# Side-chain substitutions in a minibinder against a GIY-YIG nuclease family protein

The starting design is a helical minibinder of 78 residues, set against one face of a GIY-YIG nuclease family protein from a Thorarchaeota archaeon. Nothing was tested in an assay, so all structures and effects on binding are model predictions.

Target sequence, possibly one domain of the protein: MIGVVMHYVYIIETADGTYYTGMTNDLARRLNEHISCNSRSATYLKTHKPVYVVHISECETRSEAMTLEYKIKNDYHFKMASIGPRRDIREVIDTELSYK

Starting design: MSREERLREAAEVLEERARARGVSEEDRRAILEMLEFIVEHYDPSSSILKLLANSFVQRGYGAWFRERLRRLRRELRQ

Predicted structure:
Amino acid sequence: MIGVVMHYVYIIETADGTYYTGMTNDLARRLNEHISCNSRSATYLKTHKPVYVVHISECETRSEAMTLEYKIKNDYHFKMASIGPRRDIREVIDTELSYK
Amino acid sequence: MSREERLREAAEVLEERARARGVSEEDRRAILEMLEFIVEHYDPSSSILKLLANSFVQRGYGAWFRERLRRLRRELRQ
């Protein structure tokens, strides 16, 4: 049995209504870094408070995740079409941990 | 790959994942309609479309899409 490292592409909605797109192989850790606003937090999210997650995609390869992230970042209307219901970012962190 | 073929492949992923999760027919159809809208307007690759199909099922986008499609169609008619 081979352990599978999943790659996530996500979109965060900020308190001022803007969006940040990111990629990670550990979604809960990365989102927690962003809400902590520490040196590991994305530069954009240090000045635009992350509040909601509005998209999560699970990709089996890094290449797929990179391709999707690029499309979202470079096609505004595609990004808007990909947005789903708001989930509180703290709730998403708890859900993505193995305790549920 | 034609738009029709890309949509067909994504619809297969959608049906497989919706069945596995017990997604209602109403929710599955709303997701399919959104995938059709995305193919028609944004022309994504087959791999991107299949990733979206999986994400939309896994994250329960069905009810959201019924309202969102009305808004998106209105905005794009201009």

From the binder's helix 2, Met34, Ile38 and Tyr42 lie against a helical patch formed by target His77, Phe78 and Ala81, and the backbone of Tyr42 hydrogen-bonds to target Lys71. In helix 3, Ile48 meets target Thr67, Lys71 and Phe78, Leu51 meets target Cys59 and Glu64, and Leu52 rests on target Phe78. Binder Ser55 hydrogen-bonds to the backbone of Ile56 in a target strand, while binder Arg59 forms salt bridges with target Glu58 and Glu96. Binder Tyr61 and Trp64 cover the target loop at Gly84 and Pro85.

Each candidate carries substitutions in the binder and is compared with the baseline, the best design up to that point.

Candidate 1. With Y61N+W64E, the modelled interface deteriorates. Binder Tyr61 and Trp64 both cover target Gly84 and Pro85, and they hydrogen-bond to the backbones of target Val54 and Ile83, respectively. With smaller polar residues in their place, the binder cannot be positioned reliably. Lost aromatic cover is a possible cause, but the two effects cannot be separated here.

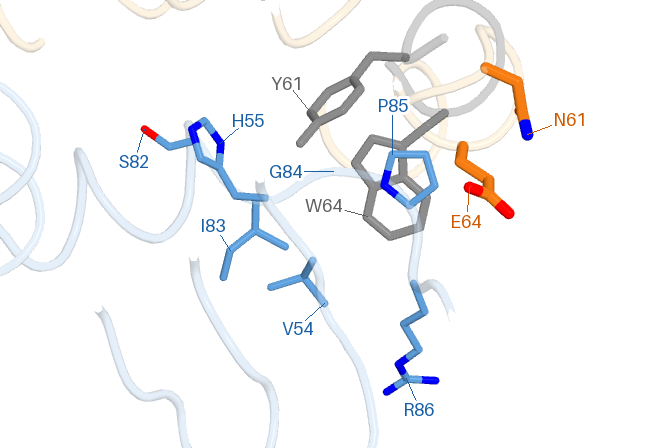
Y61N+W64E near target Val54, Ile83, Gly84 and Pro85, with old side chains in gray, new ones in orange and target residues in blue. Only one of the repeated predictions is pictured each time, with dashes for its possible hydrogen bonds; some don't hold up in repeat predictions, and the text doesn't count them.

Candidate 2. Y42F+F56W lowers predicted affinity. Phe42 keeps the tyrosine's packing on target His77, Phe78 and Ala81, but not its backbone hydrogen bond to Lys71. Trp56, like the phenylalanine before it, only grazes target His55 and Ser82. Binder Ser55 shifts its hydrogen bond from the backbone of target Ile56 to that of Glu58, and binder Tyr61 loses its bond to target Val54. Either substitution could be responsible.

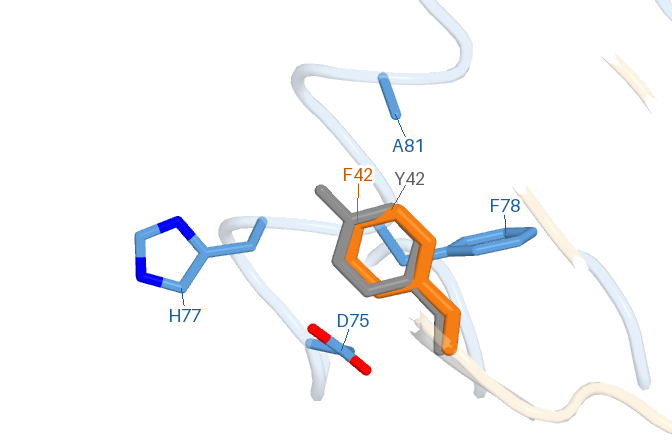
Y42F beside target Asp75, His77, Phe78 and Ala81.

Candidate 3. L52T is expected to hurt binding. Leu52, in helix 3, packs against the ring of target Phe78, and with threonine the model finds no dependable placement for the binder. A shorter, partly polar side chain probably covers that ring poorly, and β-branching also makes threonine a weaker helix former.

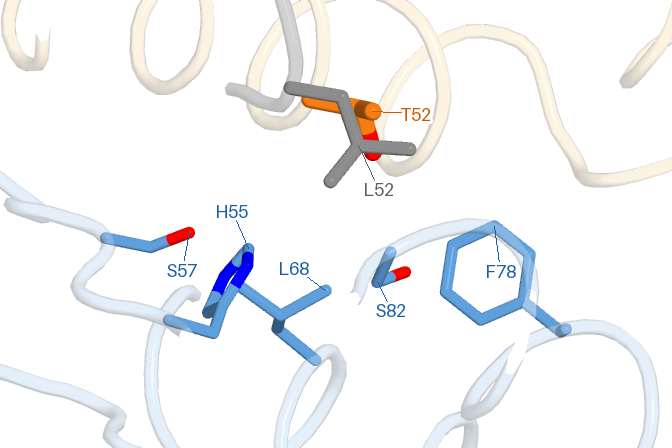
L52T with target Ser57, Leu68 and Phe78.

Candidate 4. The P44I+F56V candidate is much less likely to bind, by the model. Pro44, in a binder loop, only brushes target Phe78, and binder Phe56 sits lightly against target His55, Ala81 and Ser82. Once both are replaced, the binding pose is uncertain. Such light contacts do not explain so large a loss; the original residues may help hold the binder's shape.

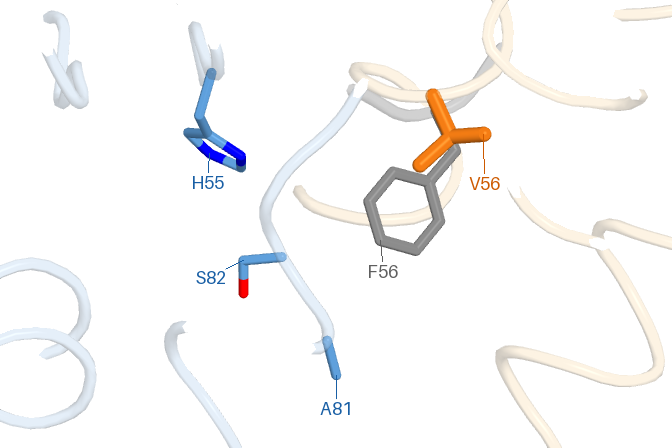
F56V near target His55, Ala81 and Ser82.

Candidate 5. Predicted affinity rises with V23L+Y42F, and this pair enters the baseline. Loop position 23 makes no lasting contact with the target as either valine or leucine. Phe42 stays on target His77 and Phe78 and picks up Asp75, giving up Ala81 and the backbone bond to Lys71. Binder Leu76 now reaches target His77, while binder Ile38 leaves target Phe78 and Ala81. The ring seems to settle differently without its hydroxyl, though Leu23 could contribute indirectly.

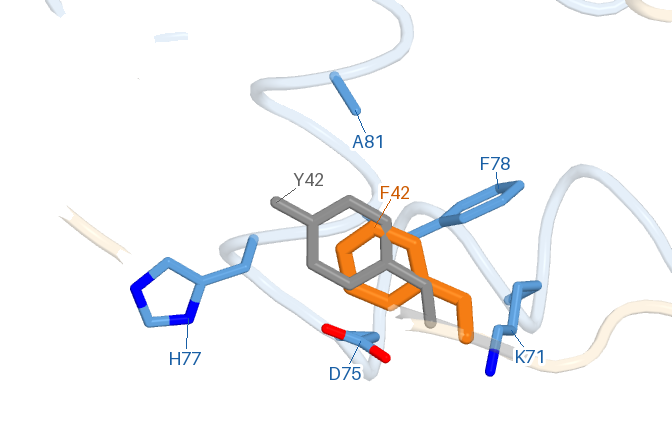
Y42F with target Lys71, Asp75, His77, Phe78 and Ala81.

Candidate 6. L51F makes the modelled interface deteriorate. In the current baseline, binder Leu51 packs only on target Cys59. Phe51 adds target Glu64, and binder Ile38 returns to target Ala81. The added contacts do not account for the outcome, but a broad, rigid ring may fit awkwardly between the target's strand and helix.

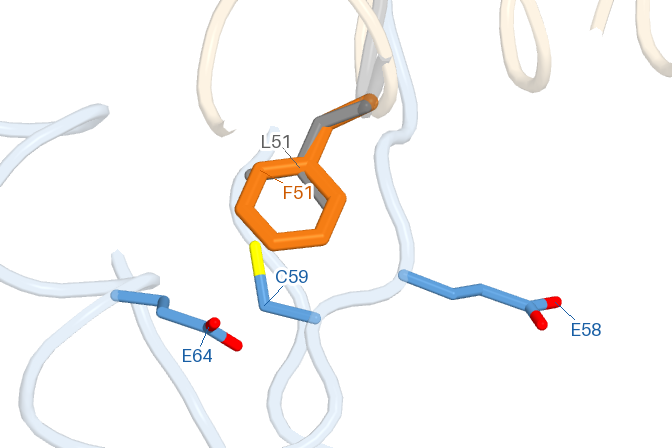
L51F beside target Glu58, Cys59 and Glu64.

Candidate 7. On making I48K, predicted affinity falls sharply. Ile48, in helix 3, packs on Thr67 in a target helix, whereas the lysine variant has no well-defined pose. The substitution probably replaces useful nonpolar packing with a charge that is costly to shield from water, and target Lys71 nearby may repel it.

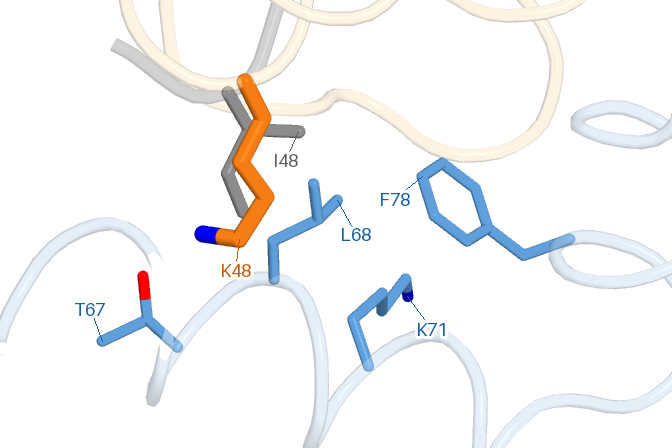
I48K near target Thr67, Leu68, Lys71 and Phe78.

Candidate 8. F42M+S55D is expected to hurt considerably. Met42 trades target Asp75 for Ala81, keeps His77 and Phe78, and restores the backbone bond to Lys71. Asp55 loses the serine's hydrogen bond to the backbone of target Ile56 and barely reaches the strand. Binder Ile38 and Ile48 gain packing, while Met34 and Trp64 lose some. A carboxylate cannot donate a hydrogen bond as a hydroxyl can, which makes Asp55 a plausible cause, although the ring at position 42 is lost too.

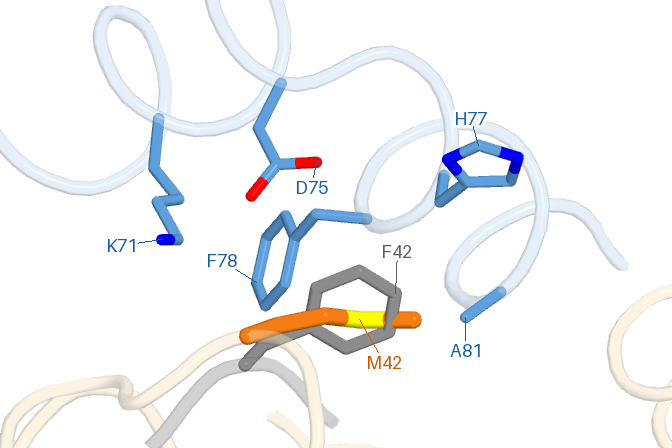
F42M with target Lys71, Asp75, His77, Phe78 and Ala81.

Candidate 9. With L51I, the modelled interface improves markedly, and Ile51 is carried forward. It packs on target Glu64 as well as Cys59, and its helical neighbor Ile48 gains target Leu68. Phe51 reached the same partners with the opposite outcome, so shape appears to matter more than contact alone. Isoleucine branches close to the backbone and may let helix 3 seat more snugly.

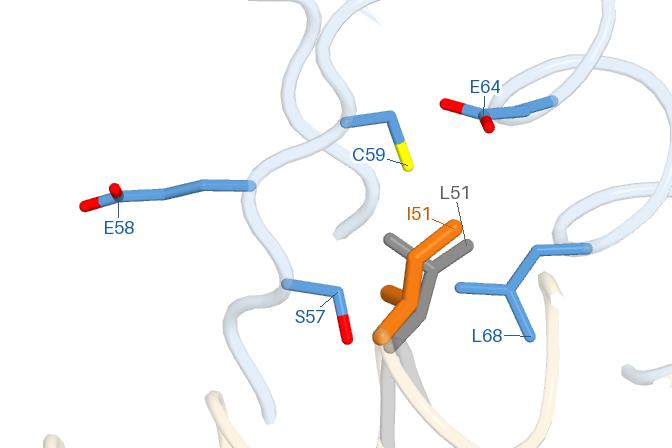
L51I among target Ser57, Cys59, Glu64 and Leu68.

Candidate 10. By the model, S55N+L76K is far less likely to bind. Asn55 still touches target Ser57 but lacks the serine's hydrogen bond to the backbone of Ile56. In helix 4, Lys76 abandons the leucine's contact with target His77, and binder Leu72 comes off target Met80. New packing by binder Ile38 and Phe42 evidently does not compensate. The strand and the helical patch are both disturbed, so the loss cannot be assigned to one substitution.

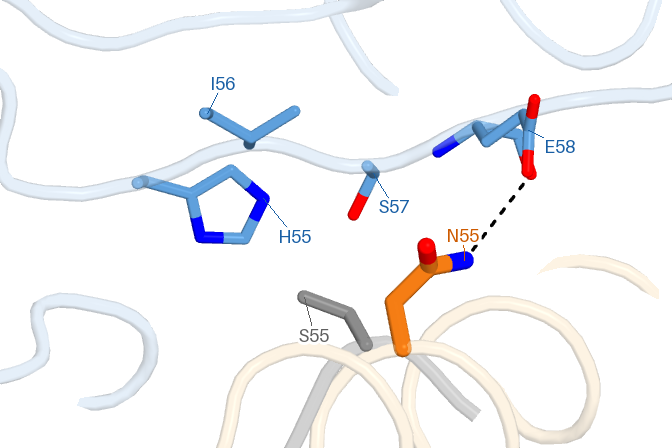
S55N along target His55, Ile56, Ser57 and Glu58.

Candidate 11. Predicted affinity falls with I51N. Where binder Ile51 packs on target Cys59 and Glu64, asparagine makes only glancing contact. Binder Ser55 also stops packing on target Ser57, and binder Tyr61 loses hydrogen bonds to target Val54 and His55, despite gains by binder Ile38 and Phe56. An amide of similar size seems a poor replacement for hydrocarbon at this spot.

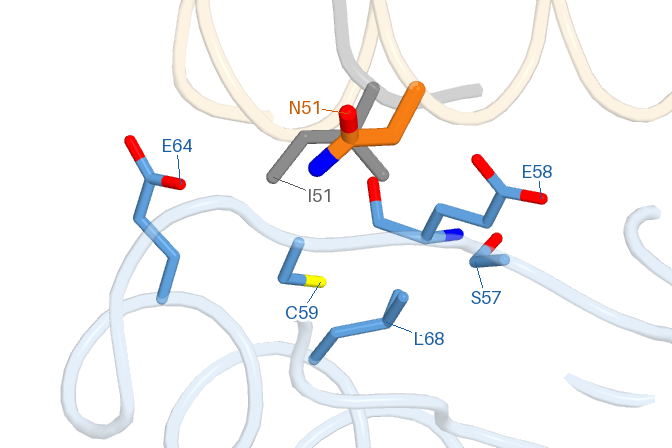
I51N beside target Ser57, Glu58, Cys59 and Glu64.

Candidate 12. F56Y causes a large deterioration in the modelled interface. Binder Phe56 grazes target Ala81 and Ser82, whereas tyrosine holds no consistent contact. Binder Ser55 switches its backbone partner from target Ile56 to Glu58, as it did in the candidate carrying Trp56. Binder Ile48 trades target Leu68 for Lys71, and binder Phe42 trades target Asp75 for Ala81. The added hydroxyl may be hard to accommodate, displacing helix 3.

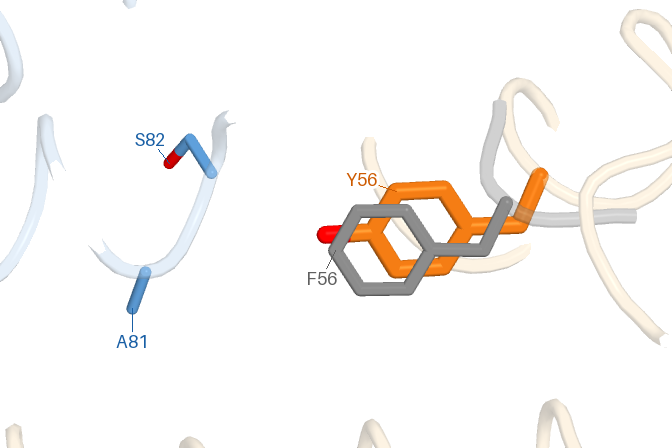
F56Y near target Ala81 and Ser82.

Candidate 13. I51G is expected to hurt severely. Without a side chain, binder position 51 loses target Cys59 and Glu64 and only skims Ser57. Farther away, binder Phe42 loses target Asp75, and binder Tyr61 loses target Ile83. Glycine probably leaves a gap and loosens the helix, consistent with a larger penalty than for asparagine.

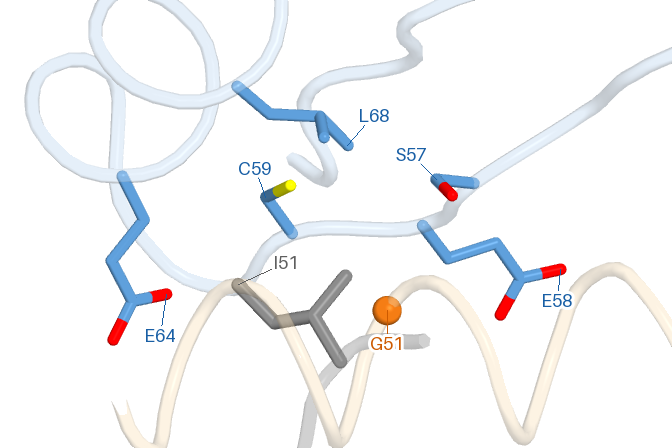
I51G with target Ser57, Cys59, Glu64 and Leu68.

Candidate 14. Y61N makes the design more likely to bind, by the model, and joins the baseline. Tyr61, in a binder loop, hydrogen-bonds to target Val54, His55 and Ser82 and packs on Ile83, Gly84 and Pro85; asparagine keeps only Pro85. Binder Ile38 gains target Ala81, and binder Phe56 packs on target Ser82. Binder Ser55 stops packing on target Ser57, while binder Arg59 exchanges its salt bridge to target Glu58 for packing on Arg87. The local losses do not explain the gain, though a smaller loop residue may let the binder settle better overall.

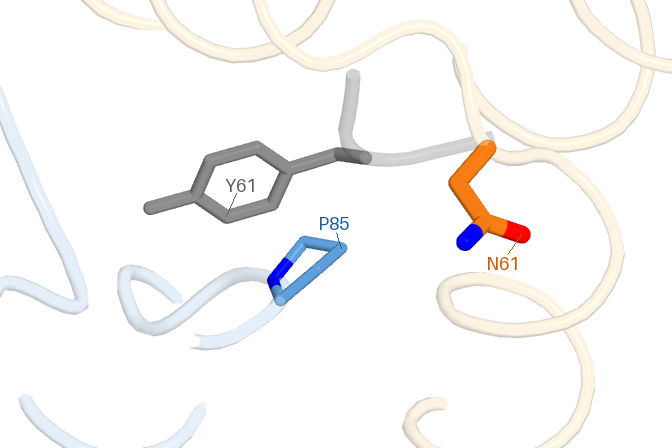
Y61N beside target Pro85, with the old binder superimposed on the new pose.

Candidate 15. The reversion F42Y lowers predicted affinity. Tyr42 keeps target His77 and Phe78 but moves from Asp75 to Ala81. Binder Leu72 and Leu76 lose target Met80 and His77, respectively, and binder Arg59 comes off target Arg87, although binder Ser47 gains a hydrogen bond to target Glu64. This single substitution isolates a preference for phenylalanine, perhaps because the hydroxyl keeps helix 4 from closing on the patch.

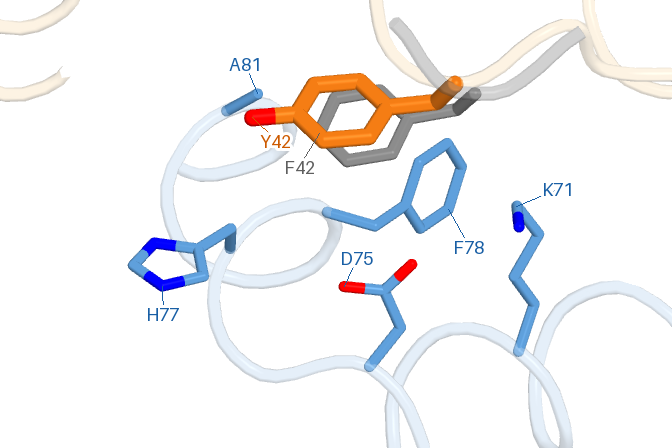
F42Y among target Asp75, His77, Phe78 and Ala81.

Candidate 16. W64Y leaves predicted affinity essentially unchanged, so the baseline keeps Trp64. Like tryptophan, Tyr64 in helix 4 covers target Gly84 and Pro85 and hydrogen-bonds to the backbone of Ile83. It adds packing on Ile83 and a bond to the backbone of Gly84, without evident benefit. Either ring, each bearing a hydrogen-bond donor, appears to suit this loop.

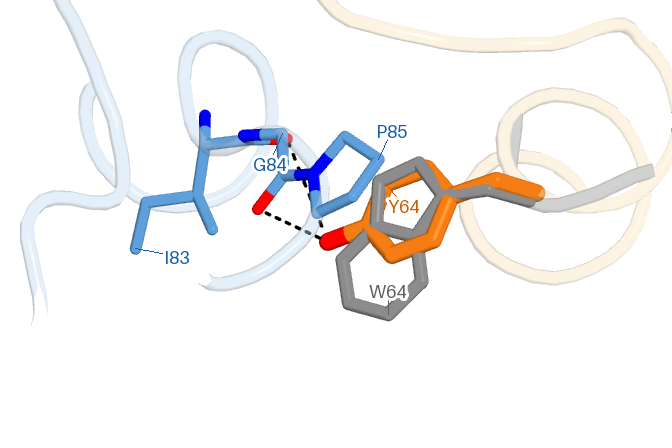
W64Y against target Ile83, Gly84 and Pro85.

Candidate 17. The modelled interface deteriorates with W64E+F65Y. Glu64 of the binder retains target Pro85 but loses the tryptophan's packing on Gly84 and its bond to Ile83. Binder Tyr65 reaches target Gly84, unlike the phenylalanine it replaces, and binder Arg68 takes up contacts with target Ile83 and Gly84, while binder Arg59 leaves target Arg87. Both candidates containing W64E fare worse, suggesting that the ring matters, but neither tests it alone.

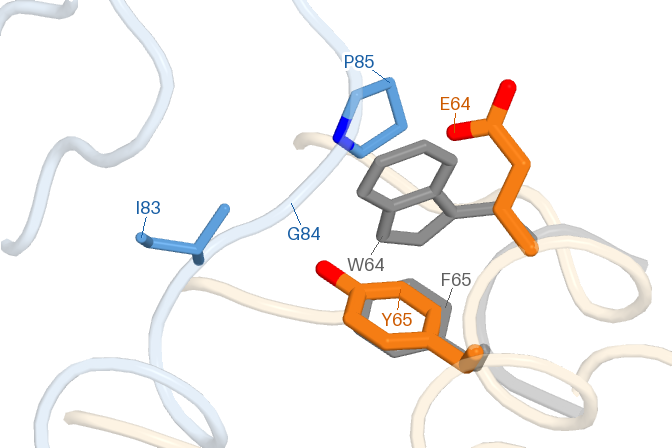
W64E+F65Y at target Ile83, Gly84 and Pro85.

Candidate 18. I38M is expected neither to help nor to hurt, and Ile38 stays. This helix 2 position packs on target Ala81 with either residue, and the longer methionine also reaches Phe78. The extra contact may be offset by the cost of ordering a more flexible side chain.

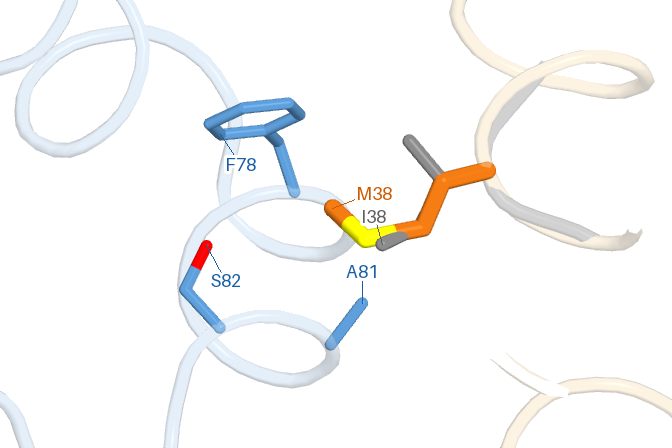
I38M near target Phe78, Ala81 and Ser82.

Candidate 19. Predicted affinity falls steeply with R59K+L72F. Binder Arg59 packs on target Pro85 and Arg87, despite sharing the latter's charge. Lys59 leaves Arg87, packs on Gly84 and Pro85, and hydrogen-bonds to the backbone of target Ser82. Binder Phe72 keeps the leucine's contacts with target Met80 and Ala81 and adds His77, while binder Ser47 bonds to target Glu64. These contacts offer no clear explanation; lost arginine stacking or crowding by the new ring could contribute.

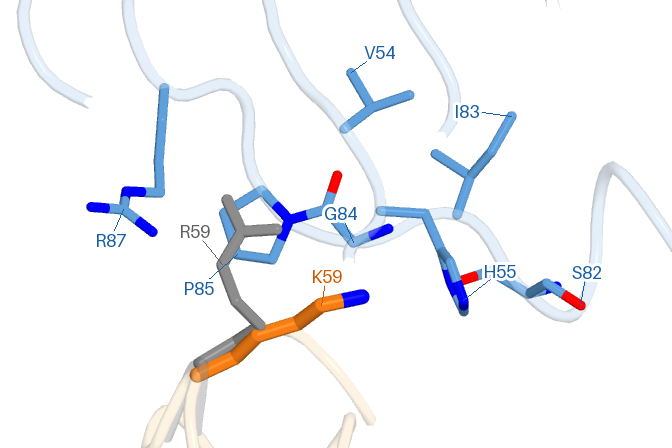
R59K with target Ser82, Gly84, Pro85 and Arg87.

The best design overall is candidate 14, which carries V23L+Y42F+L51I+Y61N. Its interface is modelled with confidence, and it is much more likely to bind than the starting design, by the model.

Final design: MSREERLREAAEVLEERARARGLSEEDRRAILEMLEFIVEHFDPSSSILKILANSFVQRGNGAWFRERLRRLRRELRQ

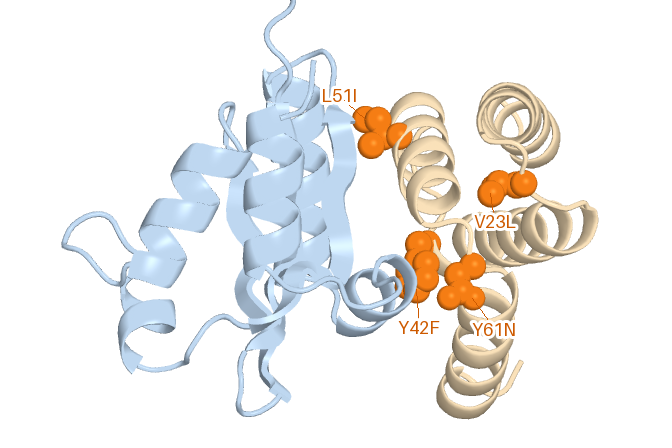
The final complex, with the target in pale blue, the binder in pale orange and side chains that differ from the start as orange spheres.

Against this target, the predictions favor well-fitted nonpolar side chains along binder helix 3. Isoleucine at position 51, against target Ser57, Cys59 and Glu64, is preferred over leucine, phenylalanine, asparagine and glycine. Ile48 on target Thr67 and Leu68, and Leu52 on target Phe78, are best kept hydrophobic. Position 56 favors phenylalanine beside target Ser82, where even an added hydroxyl is costly. Binder Ser55 supplies a small hydrogen-bond donor to the backbone of target Ile56, and its replacements fare badly, though only paired substitutions test it.

On the target's helical patch from His77 to Ala81, the model prefers phenylalanine to tyrosine at binder position 42, supported by Leu72 and Leu76, and accepts isoleucine or methionine at 38. Over the target loop from Ile83 to Pro85, it favors tryptophan or tyrosine at binder position 64 and asparagine over tyrosine at 61, with Arg59 retained. The predictions argue against charge at 48, polar residues at 51 and 52, and, less certainly, acidic residues at 55 and 64. They also caution against adding bulk simply to touch more of the target, since extra contacts often bring no predicted gain.